The target is the biotin carboxyl carrier protein subunit of acetyl-CoA carboxylase from Burkholderiales.

Target sequence: MTKQITAPMAGTMWKVLVQEGERFAAGQSLAILESMKMEIPIESEVDGTVDKIMAPEGTVVDEGSVVLTWF

Starting binder: SNIDIPKAERMLREAKRVLKAAQADGSVDPKLVADLKQGYKLNLYLTRKGKRMIAKGGASRSQLREIQRLIQESIGKLKVIIRKILQ

Computed backbone of the complex, before any changes:
């Protein structure tokens, strides 16, 4: 069962720093959210592998919107 | 590094207090209420991230400086919004 990385608040997906199939480490920035004119890193708290990018660059997101799935 | 967590947490407590009051008042501009909600969530996220980085250790000096910069900027945005609501 895949797990989710979600947006912590409303904003626009400024950059997605990983791609599908990519392994990532705890502490790694996976994406950058633009909110209130600030660039906010979305970091993983765990090791994992990207499944699907659900909110590519330019996507407008709300709190809880799925940014990507992982396993 | 000295991320000023106590200052950030005091700001969060004040922002939450003002938000609750503004929501109950009904006369406060809905745009300002929405701005305060967004700013509160942003500050909360950044402060929690800073706390985790301090507790875990291992963050570089530049990582700690960046999170402190973001926390300071978010505090500034909250203060402006709160001032507009309380005027």
């Amino acid at each position: 069962m895949t797990k989710q990385i979600t947006a912590p608040m409303a904003g626009t997906m400024w950059k997605v720093l990983v791609q599908e199939g990519e392994r990532f480490a705890a502490g790694q920035s996976l994406a950058i959210l633009e909110s209130m004119k600030m660039e906010i890193p979305i970091e993983s708290e765990v090791d994992g592998t990207v499944d699907k990018i659900m909110a590519p660059e330019g996507t407008v997101v709300d709190e809880g919107s799925v940014v990507l799935t992982w396993f | 590094s000295n991320i000023d967590i106590p200052k950030a947490e005091r700001m969060l407590r004040e922002a939450k207090r003002v938000l609750k009051a503004a929501q109950a008042d009904g006369s406060v501009d809905p745009k300002l209420v929405a701005d305060l909600k967004q700013g509160y969530k942003l500050n909360l996220y950044l402060t929690r991230k800073g706390k985790r980085m301090i507790a875990k250790g291992g963050a570089s000096r530049s990582q700690l400086r960046e999170i402190q910069r973001l926390i300071q900027e978010s505090i500034g945005k909250l203060k402006v919004i709160i001032r507009k609501i309380l005027q």

All structures and binding effects here are computed predictions, not measurements.

## Trial 1: L42I

Q: What does L42I, in the binder's helix 2, do?

A: Predicted affinity rises, and this design becomes the template for further mutations. Both side chains touch the target's M9, M36 and M38, but isoleucine trades target I40 for S35. Its earlier branching may fit this methionine-rich patch better.

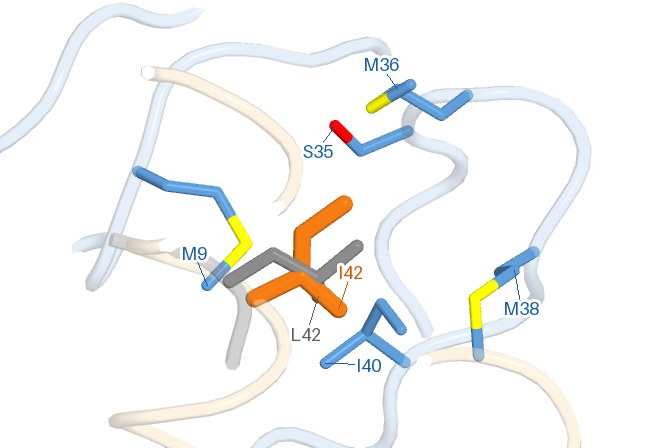
L42I beside target M9, S35, M36, M38 and I40, with the old side chain gray, the new one orange and the target's residues blue. Each close-up shows one of several predicted models, with close polar atoms joined by dashes; the text goes by what most predictions agree on, which may be fewer bonds.

## Trial 2: E73F

Q: How does E73F fare in helix 3?

A: It brings a predicted loss. Phenylalanine meets target M38 as glutamate did, but the binder's K77 loses that methionine and its L70 loses target P41. The ring may disturb its neighbors.

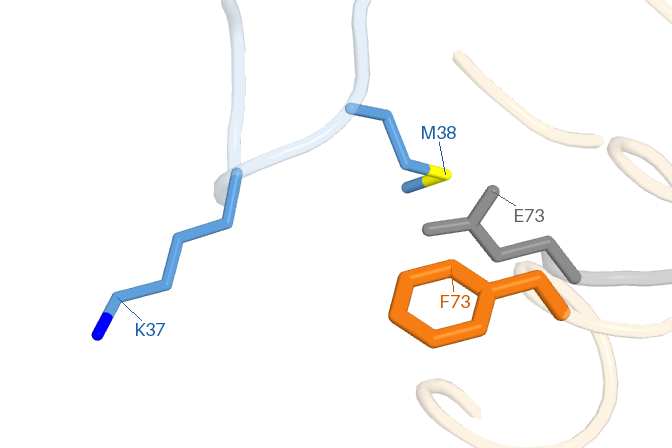
E73F with target K37 and M38.

## Trial 3: K77H

Q: What about K77H, a turn further along?

A: Predicted affinity falls. Histidine still touches target M38 but lacks lysine's hydrogen bond to the backbone of target M36, probably because it is too short.

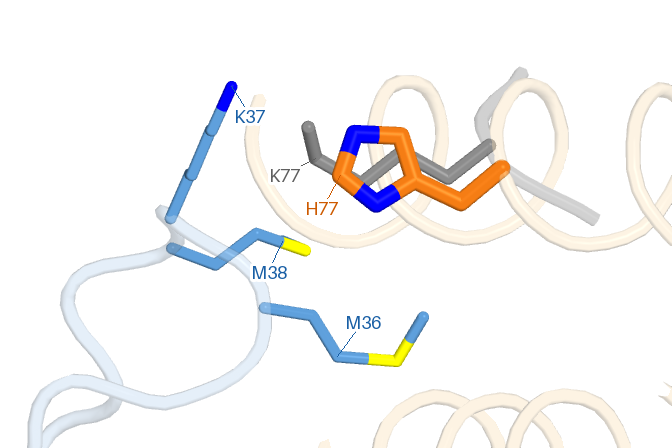
K77H with target M36, K37 and M38.

## Trial 4: I42W

Q: What happens with I42W in helix 2?

A: The predicted loss is large, and the complex cannot be modelled reliably. Tryptophan is plausibly too bulky for the space isoleucine fills among the target's methionines.

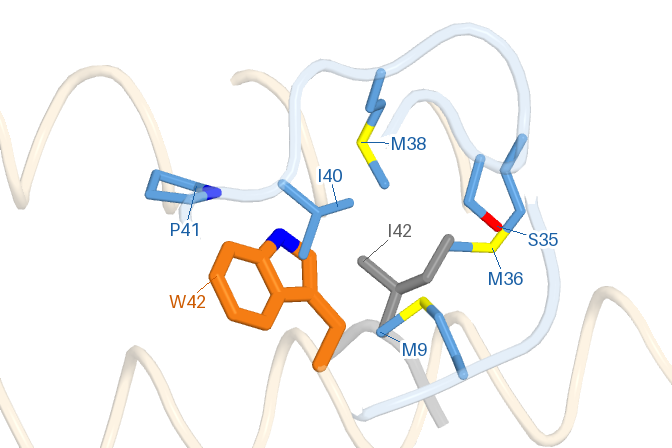
I42W with target M9, M36, M38 and I40.

## Trial 5: L70Y

Q: How does the design respond to L70Y in helix 3?

A: Predicted affinity falls sharply. Leucine rests against target M38 and P41; tyrosine keeps P41 and hydrogen-bonds to target E39, but leaves M38. Binder K77 also loses its backbone hydrogen bond. The new polar contact apparently cannot repay these losses.

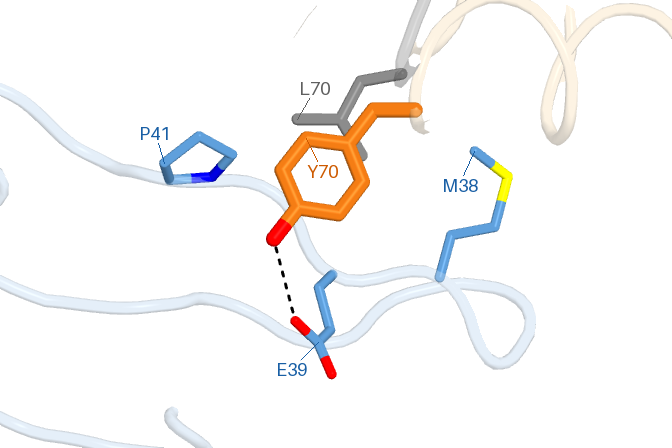
L70Y with target M38, E39 and P41.

## Trial 6: I42Q

Q: What does the polar mutation I42Q do?

A: The result is a predicted loss. Glutamine hydrogen-bonds to target S35 and touches target M9, M38 and I40, but gives up M36. Burying an amide in such oily surroundings likely costs more than the bond returns.

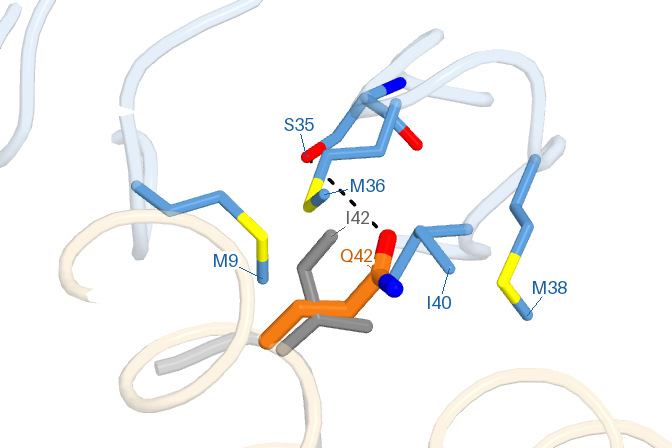
I42Q with target M9, S35, M36, M38 and I40.

## Trial 7: Q63K and S74I

Q: What comes of pairing Q63K and S74I in helix 3?

A: A predicted gain, so both enter the template. Where glutamine only grazed target G27, lysine hydrogen-bonds to its backbone and forms a salt bridge with target E43. Isoleucine keeps serine's contact with target M38 while offering more nonpolar surface. Either mutation, or both, could be responsible.

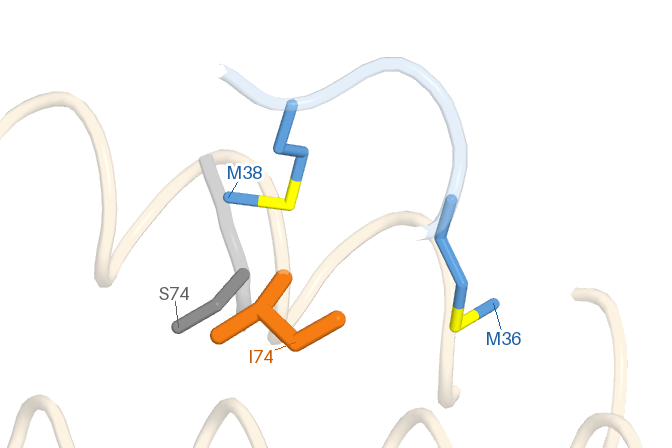
S74I with target M36 and M38.

## Trial 8: Q38V and I67E

Q: And Q38V in helix 2, together with I67E in helix 3?

A: Predicted affinity rises, and the template takes both. Valine stays against target M36 but drops glutamine's hydrogen bonds to target S35 and the A10 backbone. Binder position 67 goes from brushing target P41 to having no lasting contact.

Elsewhere, the binder's K41 gains packing against target E63, and its Y45 against target I42. The hydrogen bond to the target's P41 backbone passes from Y45 to binder K49, which loses its salt bridge with target E43. These mixed shifts neither clearly explain the result nor single out one mutation.

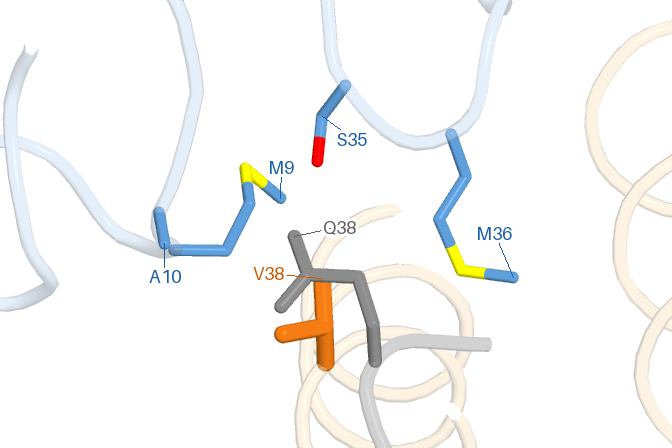
Q38V with target M9, A10, S35 and M36.

## Trial 9: Y45V

Q: What is the effect of Y45V in helix 2?

A: A large predicted loss follows. Tyrosine spans the target's P8, M9, I40 and I42 and hydrogen-bonds to its E43 backbone. Valine reaches only P8 and M9, and binder K63 loses its bond to target G27. The long aromatic side chain seems to anchor the binder on the target's strand.

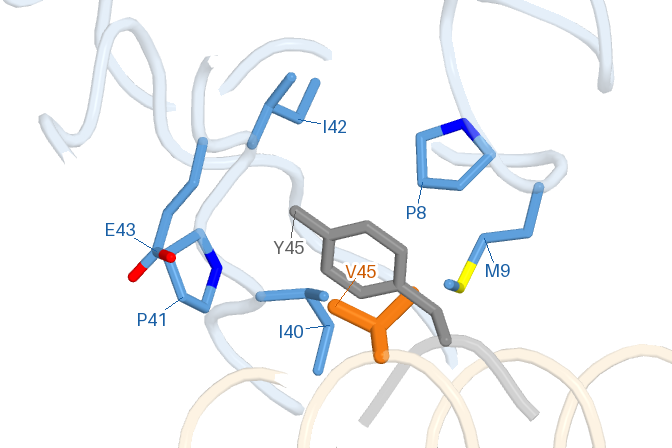
Y45V with target P8, M9, I40, I42 and E43.

## Trial 10: R52N

Q: Further along helix 2, what does R52N change?

A: Predicted affinity holds about level, and the template keeps arginine. Its salt bridge with target E45 disappears, and asparagine finds no stable partner. New links from binder Y45 to the target's P41 backbone and from binder K49 to target E43 may compensate.

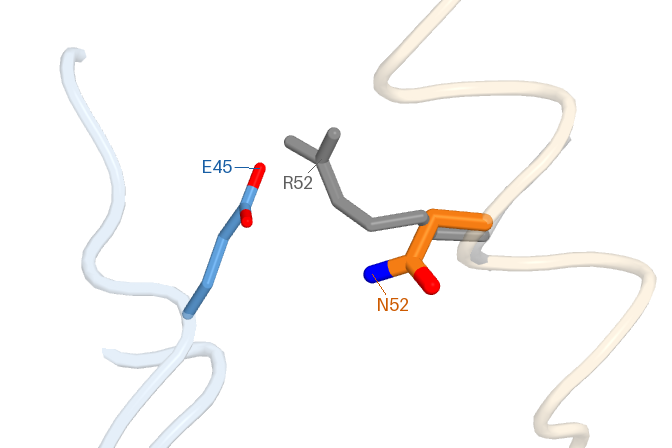
R52N with target E45.

## Trial 11: V38Y

Q: How does V38Y, in helix 2, compare with the template?

A: Predicted affinity falls. Tyrosine retains valine's contact with target M36 and adds target A10, so the contacts alone do not explain the loss.

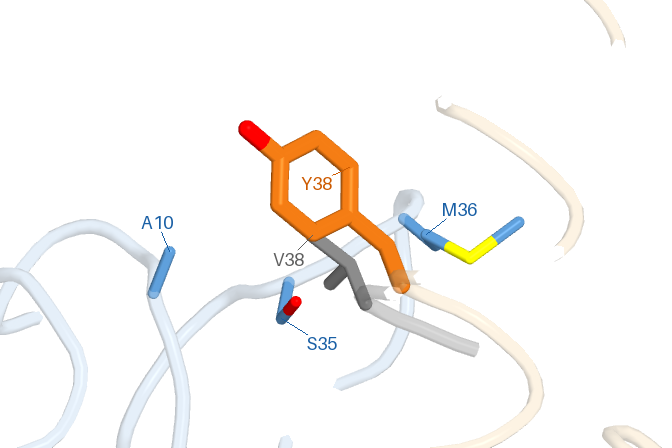
V38Y with target A10, S35 and M36.

## Trial 12: R52D

Q: What happens when R52D reverses a charge?

A: There is little predicted change, and the template stands. Aspartate loses arginine's bridge to target E45, while binder K49 again pairs with target E43. The short acid may sit too far from E45 for repulsion to matter.

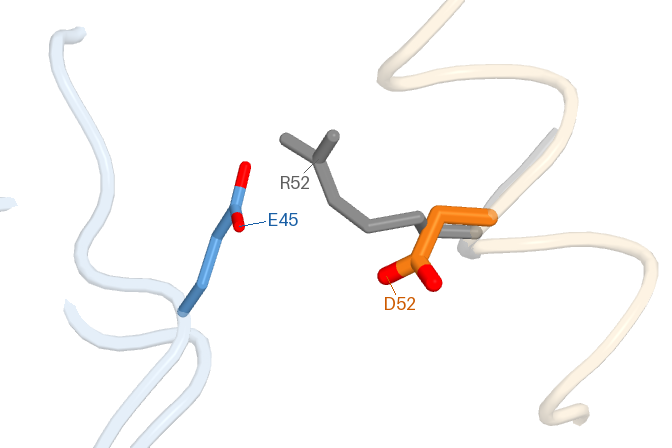
R52D with target E45.

## Trial 13: R52A

Q: And when R52A trims that side chain to a methyl group?

A: Predicted affinity is essentially unchanged, so arginine stays. The bridge to target E45 goes, and the one between binder K49 and target E43 returns. All three replacements suggest that R52 is dispensable.

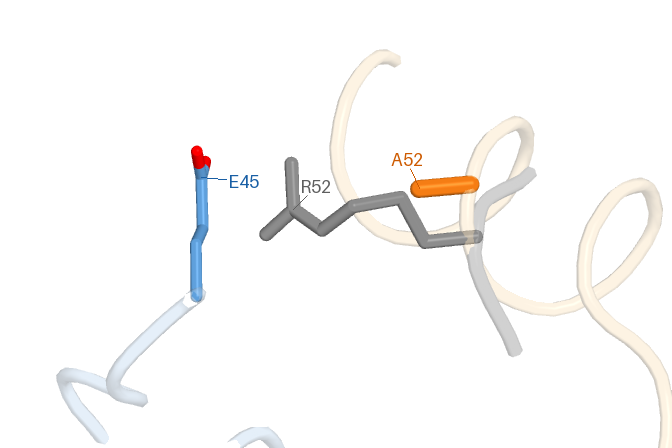
R52A with target E45.

## Trial 14: I42Y and E73D

Q: What do I42Y in helix 2 and E73D in helix 3 do together?

A: Predicted affinity falls steeply, and no trustworthy binding arrangement emerges. Both original residues touch target M38. Crowding by tyrosine would echo I42W, but the shorter acid at 73 may also contribute.

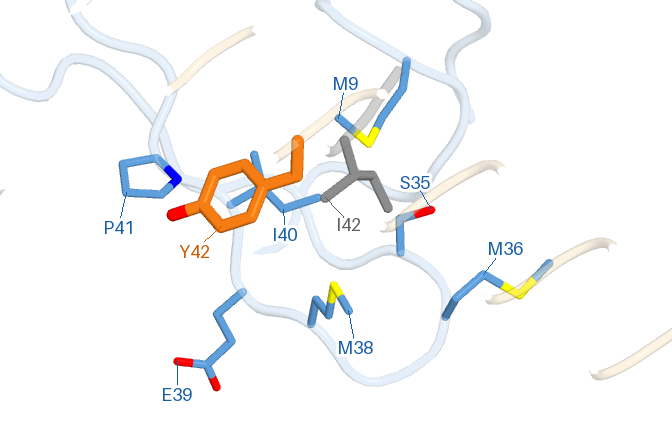
I42Y with target M9, M36, M38 and I40.

## Trial 15: I42L and K63E

Q: What if I42L restores leucine while K63E flips a charge in helix 3?

A: The pair gives a predicted loss. Leucine keeps the nonpolar contacts but loses target S35. Glutamate forfeits lysine's links to target G27 and E43, and E43 may repel it. Both changes agree with earlier trials, though their shares cannot be separated.

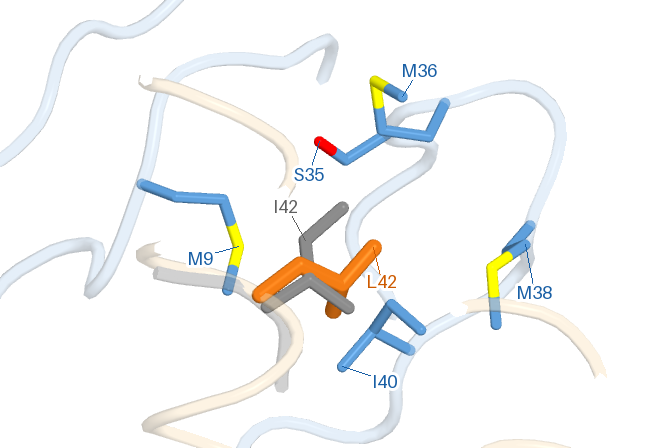
I42L with target M9, S35, M36, M38 and I40.

## Trial 16: D35L and L70D

Q: How does D35L in helix 2 combine with L70D in helix 3?

A: The predicted loss is large, with no dependable model of the complex. In the template, binder D35 only skims target M36, whereas binder L70 lies against target M38. A charge beside that methionine is a plausible cause, but neither mutation is tested alone.

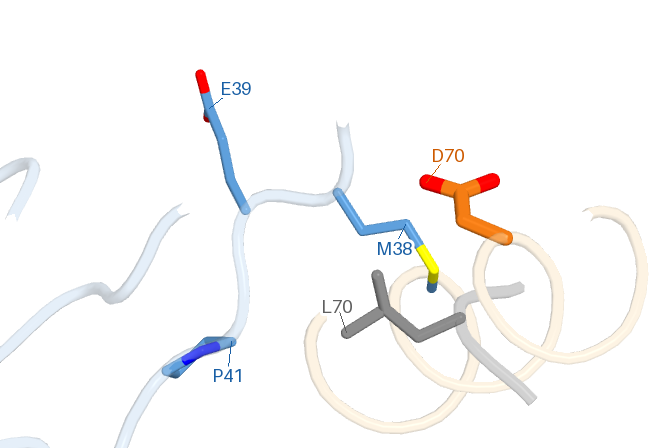
L70D, laid onto the template's pose, with target M38, E39 and P41.

## The resulting design

The best design is the template from trial 8. It carries Q38V, L42I, Q63K, I67E and S74I, for a large predicted gain over the start and a confidently modelled interface.

Final binder: SNIDIPKAERMLREAKRVLKAAQADGSVDPKLVADLKVGYKINLYLTRKGKRMIAKGGASRSKLREEQRLIQEIIGKLKVIIRKILQ

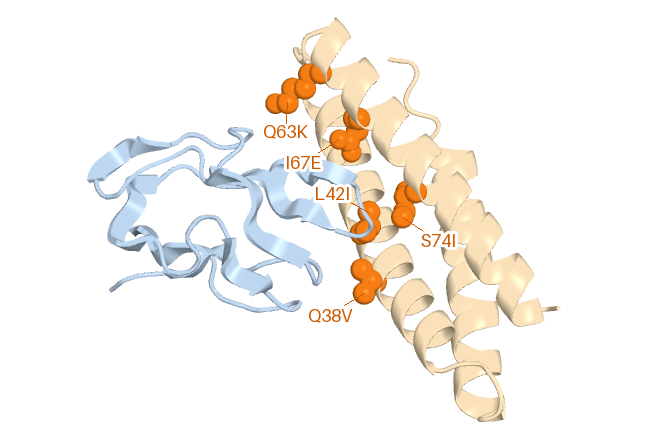
The whole final complex, with the target pale blue, the binder pale orange and side chains that differ from the start as orange spheres.

## What this target wants

The predictions favor close nonpolar packing around the target's M9, M36, M38 and I40. On binder helix 2, that means isoleucine at 42 and tyrosine at 45, which also bonds to the target's backbone. Valine is preferred to tyrosine at 38. On helix 3, the binder's L70, E73, I74 and K77 surround target M38, with lysine long enough to reach the M36 backbone.

Around this core, the favored design pairs binder K41 with target E63 and binder K63 with target E43. K41 is untested, however, and K63, I74 and E67 are supported only by paired mutations. Binder position 52 tolerates varied side chains.

The predictions argue against bulky or polar residues at 42, shrinking 45 to valine, and the rings tried at 38, 70, 73 and 77; an acid at 70 is also suspect. An added hydrogen bond does not appear to make up for lost methionine packing.